Stepwise redesign of a nanobody against an HPt domain-containing protein

The target was an HPt domain-containing protein from Paracoccaceae, with this sequence: MAQVSRLRCDEAMALDPARLVVLYAELGQDAAERVISAAMEDLAGHLNMLEDAATIGHRTRLRRTIAEICVLAEQVGLTSMVRVARHLAQCVEQDDPIAQSAVMARLGRIAERSLTEVWDLGDLSS

The starting nanobody, numbered sequentially rather than by an antibody scheme, was: QVQLVESGGGLVQAGGSLRLSCAASGFTYSIYIMAWYRQAPGKEREWVAAIFGLTGITKYADSVKGRFTISRDNAKNTVYLQMNSLKPEDTAVYYCYVLANRSYWGQGTQVTVSA

Modelled complex:
Amino acid sequence: MAQVSRLRCDEAMALDPARLVVLYAELGQDAAERVISAAMEDLAGHLNMLEDAATIGHRTRLRRTIAEICVLAEQVGLTSMVRVARHLAQCVEQDDPIAQSAVMARLGRIAERSLTEVWDLGDLSS
Amino acid sequence: QVQLVESGGGLVQAGGSLRLSCAASGFTYSIYIMAWYRQAPGKEREWVAAIFGLTGITKYADSVKGRFTISRDNAKNTVYLQMNSLKPEDTAVYYCYVLANRSYWGQGTQVTVSA
Repeated sequence: MAQVSRLRCDEAMALDPARLVVLYAELGQDAAERVISAAMEDLAGHLNMLEDAATIGHRTRLRRTIAEICVLAEQVGLTSMVRVARHLAQCVEQDDPIAQSAVMARLGRIAERSLTEVWDLGDLSS
Repeated sequence: QVQLVESGGGLVQAGGSLRLSCAASGFTYSIYIMAWYRQAPGKEREWVAAIFGLTGITKYADSVKGRFTISRDNAKNTVYLQMNSLKPEDTAVYYCYVLANRSYWGQGTQVTVSA
């Protein structure tokens, strides 16, 4: 009950736009756009690596890929994605395949929403 | 091997229509974004329309809203851009874009709208 409610709240808040505003203020428009674009590409790559690792049951790669996703998502303010990825890491450590599968599905949905929101904010900065 | 194959560009009179296609093949990856960009001579490349892989949400640049429609055939990994009520200002090279494990760009197809 409580986990489901928190996941729904986290889905409603896919990113923190204040983090992107800080990036623009610190780096300037051109550098911030490069950082954001590179993070989006790296994140998409890692999400695909995560799917592969989960499919073959490669736990070490799964843990590493989740940790890397957290770093990339934090860089651009994808706070809901970080929370779900940390939950996924916990499911992996507990060896709970039912919870792992459910959290993987949620991560996929939040990841697309997050990429969509980053896309919208980057477009506004042109 | 990943391939983006574009078609449908050409010369059309103002007020006319064109339909661009981009067939994405060789992907073993989840595709998150499929989009069209365009670049007119002497201008920077600009985004035109996007469709998001899982939800099918579509987004459009203000300059094309109501005239252009992006759509996708998920089974074929093909994205379409239906361009109606074309204006000379729409003249550009149109590029297919895919975000999957990385960014992929098509070679571009010329659209020319005569007055």

All structures and binding effects below are model predictions, and experiments might show otherwise.

The starting nanobody served as the first template, meaning the best design so far. The opening round replaced its CDR2 residue Phe52 with asparagine. The template had no reliable pose on the target, so the phenylalanine had no identifiable partners. Phe52Asn on the binder brought predicted binding down. The variant also lacked a trustworthy pose, leaving the decline unexplained.

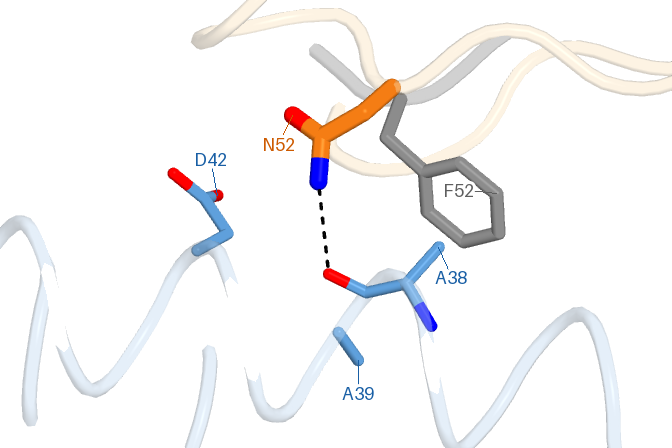
Phe52Asn near target Ala38, Ala39 and Asp42, with the old binder laid onto the new pose, the old side chain gray, the new one orange and target residues blue. Here and below, any dashes link polar atoms that lie close in one sampled model; the description keeps to bonds found in a majority of the models.

The next round made Leu99Phe in CDR3, where the leucine's contacts were likewise unknown. In this variant, the modelled bond with the target was weaker than in the template. The placement remained too uncertain to say why.

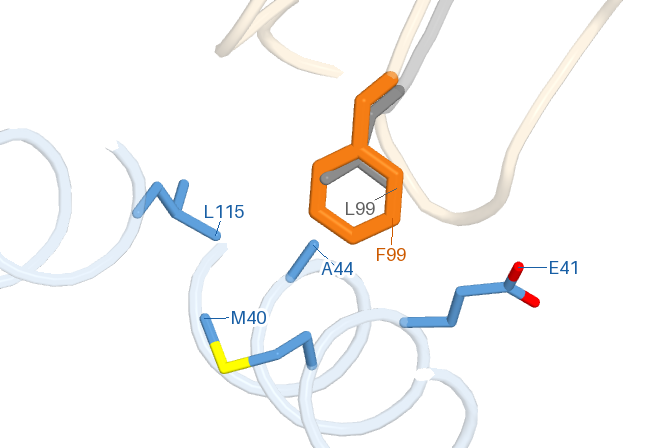
Leu99Phe with target Met40, Glu41, Ala44 and Leu115.

Tyr97Ala then removed an aromatic ring, also without known partners, from the base of CDR3. The predicted outcome was a loss of affinity. Again no dependable pose emerged to suggest a cause.

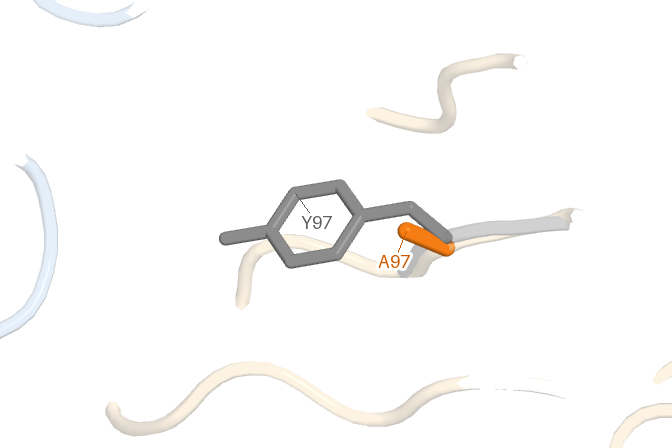
Tyr97Ala, with the old binder laid onto the new pose and no target residue close enough to draw.

Tyr32Glu put an acidic side chain in CDR1, replacing a tyrosine whose contacts could not yet be assigned. As far as binding the target went, it was predicted to be detrimental. The pose was still unresolved, and the starting sequence remained the template.

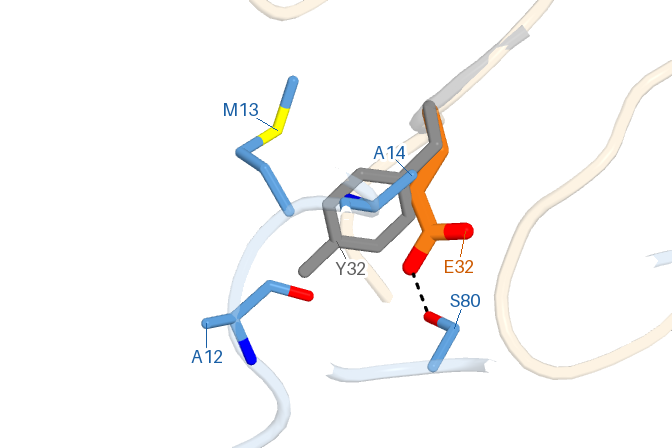
Tyr32Glu near target Ala12, Met13, Ala14 and Ser80, with the old binder laid onto the new pose.

The following round changed CDR3 Asn101, another residue with no established contacts, to tyrosine. Asn101Tyr on the binder sent predicted binding up. A credible pose now appeared, with Tyr101 lying against target Asn48 and Met49. The broad ring probably gave the loop a resting place on this helix that asparagine could not provide. The variant became the template.

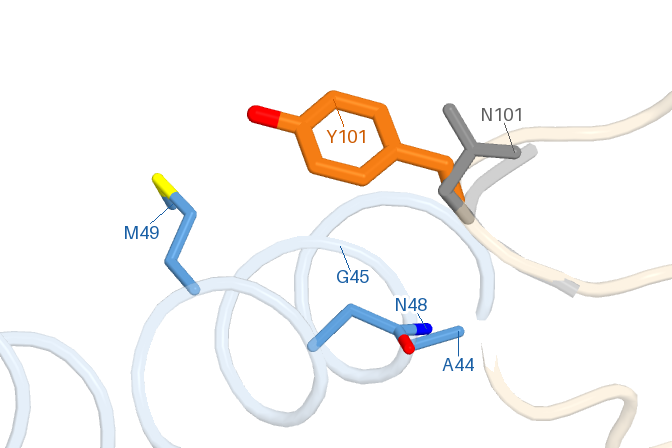
Asn101Tyr with target Ala44, Gly45, Asn48 and Met49.

In this pose, binder Tyr32 rested on target Ala44, Leu47 and Leu115, and it was next replaced with tryptophan. In the Tyr32Trp variant, the bond with the target was predicted to be much stronger than in the template. The indole kept those partners and also reached target Gly108 and Ala111, while binder Leu54 came to lie against target Arg109. Glycine and alanine leave room on a helix surface, and the larger ring plausibly filled this nonpolar hollow more completely. The replacement was carried forward.

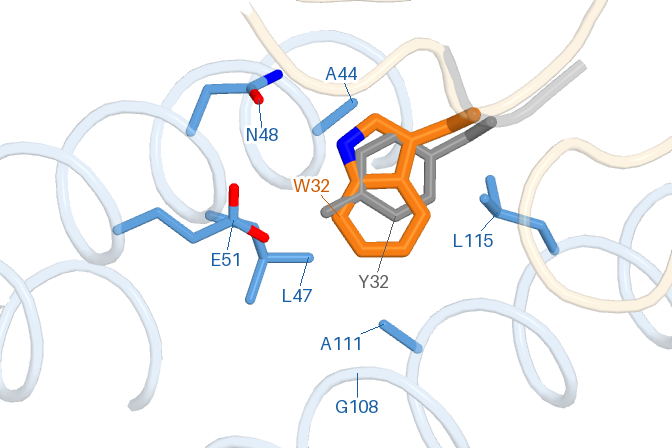
Tyr32Trp with target Ala44, Leu47, Gly108, Ala111 and Leu115.

Tyr101Ser shortened a binder side chain that covered target Asn48 and Met49 and by now also hydrogen-bonded to target Asp52. The predicted outcome was a large loss of affinity. Serine still touched Asn48 and formed a backbone-to-backbone hydrogen bond with target Gly45, and binder Tyr29 also met Asn48, but the Met49 and Asp52 contacts were gone. A hydroxyl alone was apparently insufficient without the ring to supply packing and reach. The template kept Tyr101.

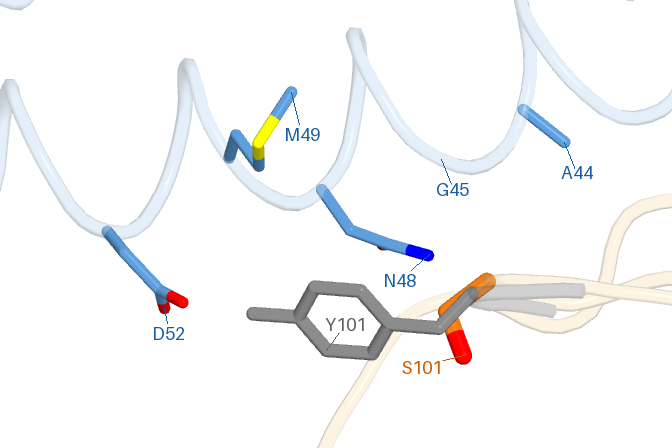
Tyr101Ser with target Gly45, Asn48, Met49 and Asp52.

Leu54Val altered a CDR2 residue that leaned on target Arg109 and Glu112, its backbone hydrogen-bonded to the latter. For binding the target, the replacement was computed to be detrimental. Valine only grazed Glu112, and binder Trp32 lost touch with target Gly108. Long charged side chains offer nonpolar stems for packing, and valine was probably too short to reach them well. Leucine stayed.

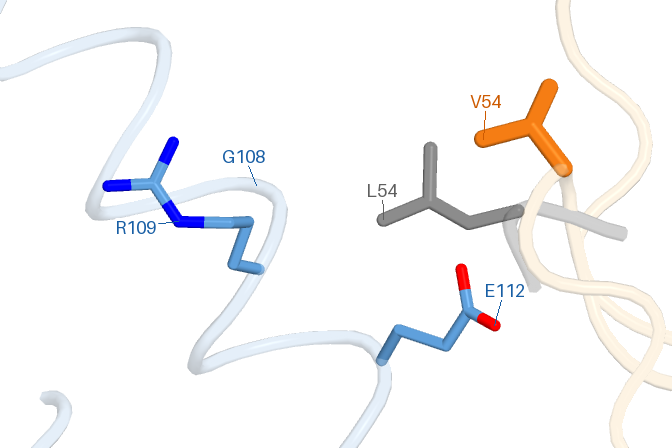
Leu54Val with target Gly108, Arg109 and Glu112.

Leu99Ile exchanged the binder leucine, now seated against target Glu41 and Ala44, for its isomer. This replacement drove predicted binding sharply down, and the complex no longer had a reliable pose. Isoleucine branches closer to the backbone, which may have disturbed the loop or its fit against the helix, although no contacts were available to confirm this. The template was unchanged.

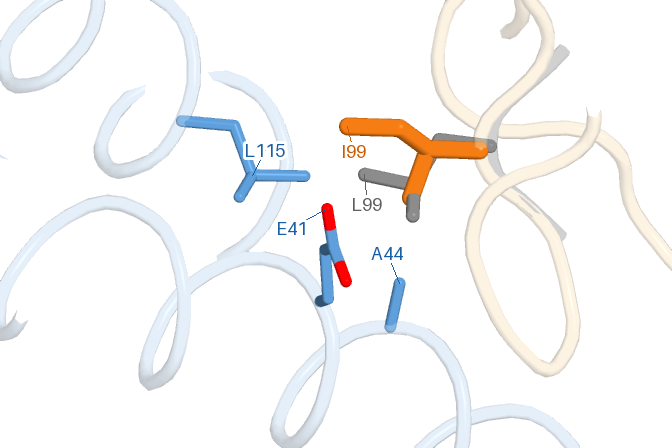
Leu99Ile with target Glu41, Ala44 and Leu115.

Tyr29Gly removed a CDR1 side chain that only brushed target Asn48. In this variant, the modelled bond with the target was stronger than in the template. Glycine made equally marginal contact, but the interface shifted elsewhere. Binder Trp32 gained a hydrogen bond to target Asn48, binder Tyr37 met target Ser125, and binder Leu99 reached target Leu115, while binder Ser103 lost a backbone hydrogen bond to target Glu41. Less bulk or greater flexibility may have let CDR1 settle more favorably. This became the new template.

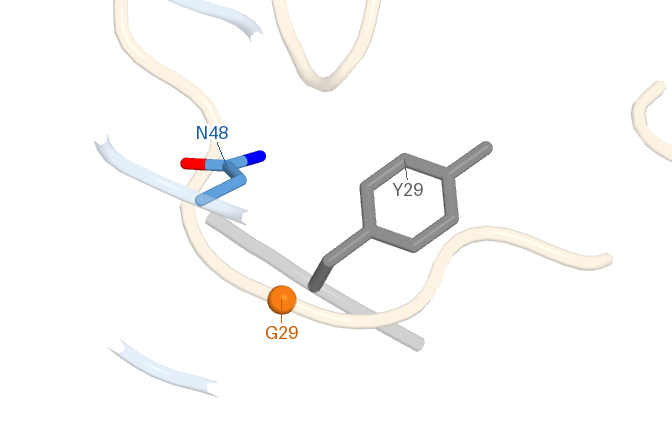
Tyr29Gly with target Asn48.

Thr55Ile concerned a CDR2 threonine that lay against target Glu112 and hydrogen-bonded to it through both backbone and side chain. The predicted outcome was a loss of affinity. Isoleucine preserved the packing and the backbone bond, but had no hydroxyl to offer the carboxylate, the likeliest cause of the decline. Binder Leu54 also parted from target Arg109, and binder Leu99 from target Leu115. Threonine was retained.

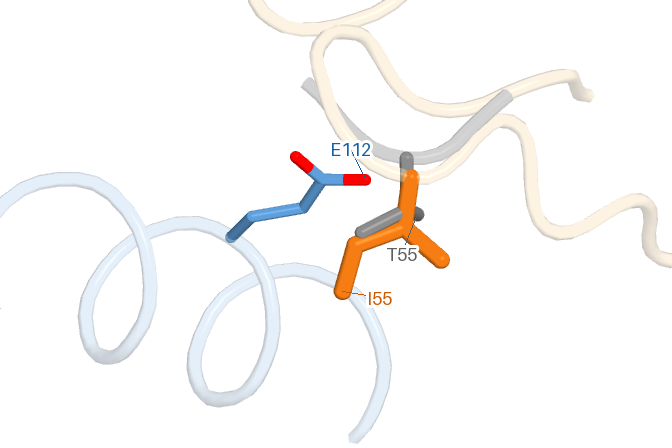
Thr55Ile with target Glu112.

Ile57Glu introduced a charge at a CDR2 position with no consistent target contact. As far as binding went, it was predicted to be roughly neutral. The glutamate just skimmed target Thr116, and binder Tyr37 lost its contact with target Ser125. The position seemed too peripheral for this change to matter much, and the template kept isoleucine.

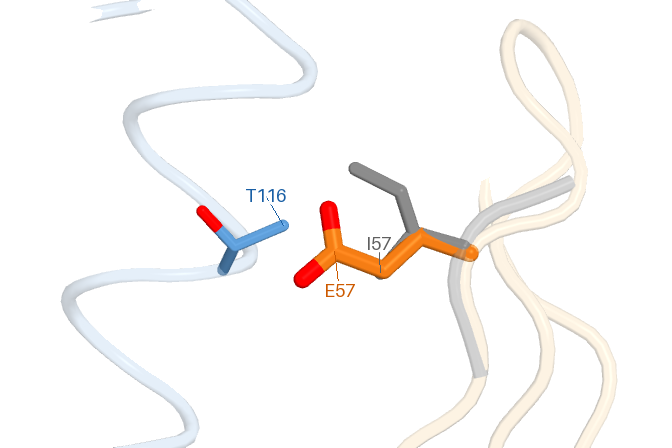
Ile57Glu with target Thr116.

Phe52Trp enlarged a binder ring that now spanned target Glu112, Leu115, Thr116 and Trp119. With this replacement, predicted binding went down. Tryptophan added a hydrogen bond to Thr116 but no longer touched Leu115. Binder Ile33 also lost Leu115, and binder Lys59 lost its packing against Thr116 and Trp119. The indole probably crowded a site that phenylalanine already filled, and it was not adopted.

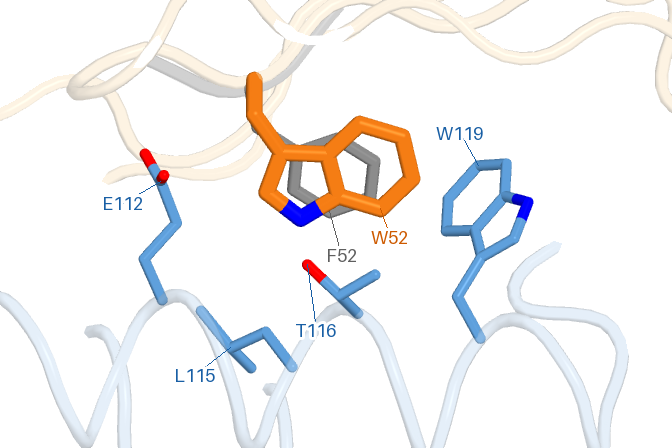
Phe52Trp with target Glu112, Leu115, Thr116 and Trp119.

Ala50Lys placed a long, charged side chain where a binder methyl group touched target Trp119. In this variant, the bond with the target was expected to be far weaker than in the template. Lysine still met Trp119, and the backbone of binder Gly53 gained a hydrogen bond to target Glu112. However, binder Trp32, Ile33 and Tyr37 lost contact with target Ala111, Leu115 and Ser125, respectively. Fitting both bulk and charge into a snug nonpolar site likely disrupted the surrounding packing. Alanine remained.

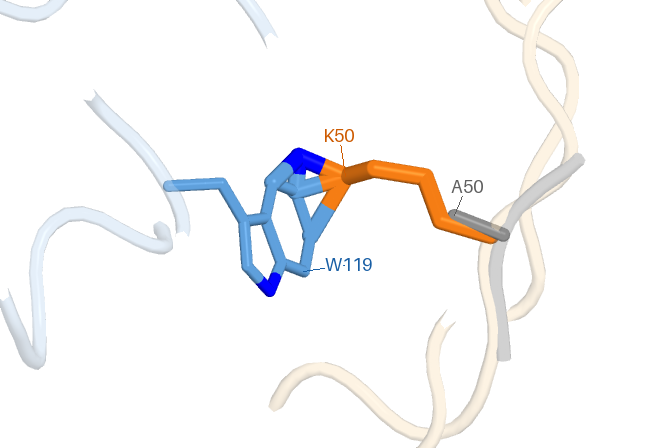
Ala50Lys with target Trp119.

Ile31Gln made a CDR1 residue polar at a position with no persistent target contact. The predicted outcome was a gain of affinity. Glutamine found no steady partner either, and binder Leu99 lost its contact with target Leu115, so the contacts did not explain the gain. The variant was taken as the template.

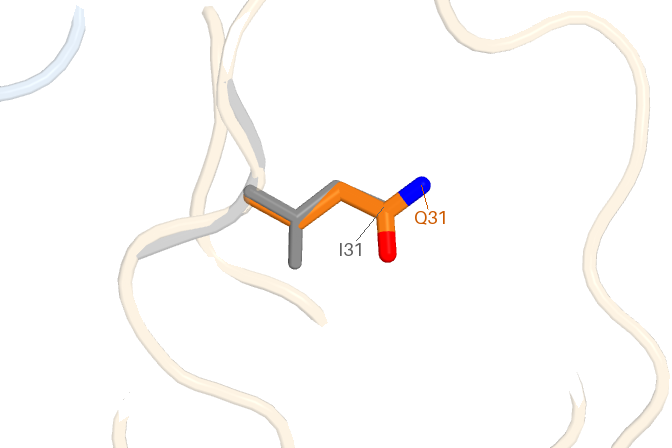
Ile31Gln, with no target residue close enough to draw.

Trp32Phe reduced the binder ring that sat against target Ala44, Leu47, Gly108 and Leu115 and hydrogen-bonded to target Asn48. For binding the target, it was predicted to be detrimental. Phenylalanine touched Ala44, Leu47, Asn48 and Leu115, but missed Gly108 and could not form the hydrogen bond. Binder Tyr101 also lost target Met49. As with tyrosine earlier, the smaller ring seemed to leave the hollow underfilled, and tryptophan was kept.

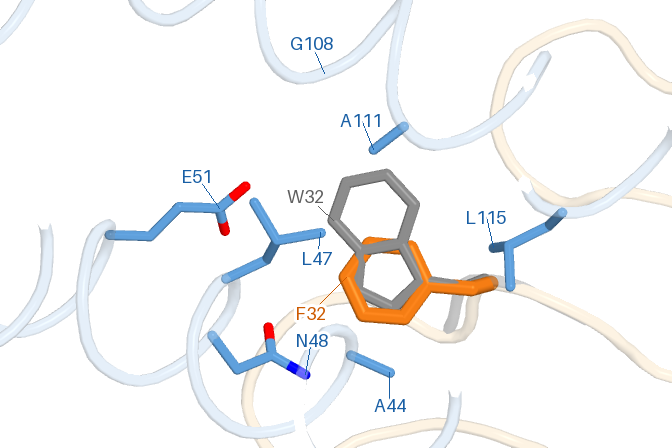
Trp32Phe with target Ala44, Leu47, Asn48, Gly108 and Leu115.

The best design thus combined Tyr29Gly, Ile31Gln, Tyr32Trp and Asn101Tyr. It had a confidently modelled interface and was predicted to bind far better than the starting nanobody. Its sequence was: QVQLVESGGGLVQAGGSLRLSCAASGFTGSQWIMAWYRQAPGKEREWVAAIFGLTGITKYADSVKGRFTISRDNAKNTVYLQMNSLKPEDTAVYYCYVLAYRSYWGQGTQVTVSA

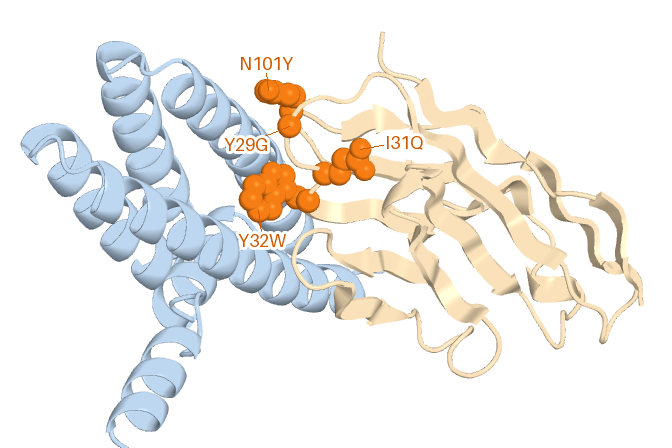
The final complex, with the target pale blue, the binder pale orange and side chains that differ from the start shown as orange spheres.

The predictions favored a binder that covered two helical stretches of the target, from Glu41 to Asp52 and from Gly108 to Asp123. Tryptophan at binder position 32 bridged them, filling the nonpolar hollow and hydrogen-bonding to target Asn48. Along the first stretch, the preferred binder residues were tyrosine at 101, for its ring and its bond to target Asp52, and leucine at 99. Along the second, they were phenylalanine at 52, leucine at 54, a small alanine at 50 beside target Trp119, and threonine at 55 with its hydroxyl bonded to target Glu112. Glycine at 29 and glutamine at 31 were favored despite little or no direct contact.

Other binder residues contributed to the modelled interface but were never varied. Ile33, Tyr37, Trp47 and Lys59 surrounded target Trp119, with Lys59 forming a salt bridge to target Asp120 and Trp47 a hydrogen bond to target Asp123. Binder Ser30 hydrogen-bonded to target Asn48 and Glu51, and binder Ser103 to target Glu41.

The predictions argued against smaller side chains at binder positions 32, 54 and 101, isoleucine at 55 or 99, a larger ring at 52, and a bulky charged residue at 50. Overall, they favored nonpolar side chains matched closely in size and shape to each site, together with hydrogen-bond donors that could reach the target's acidic residues.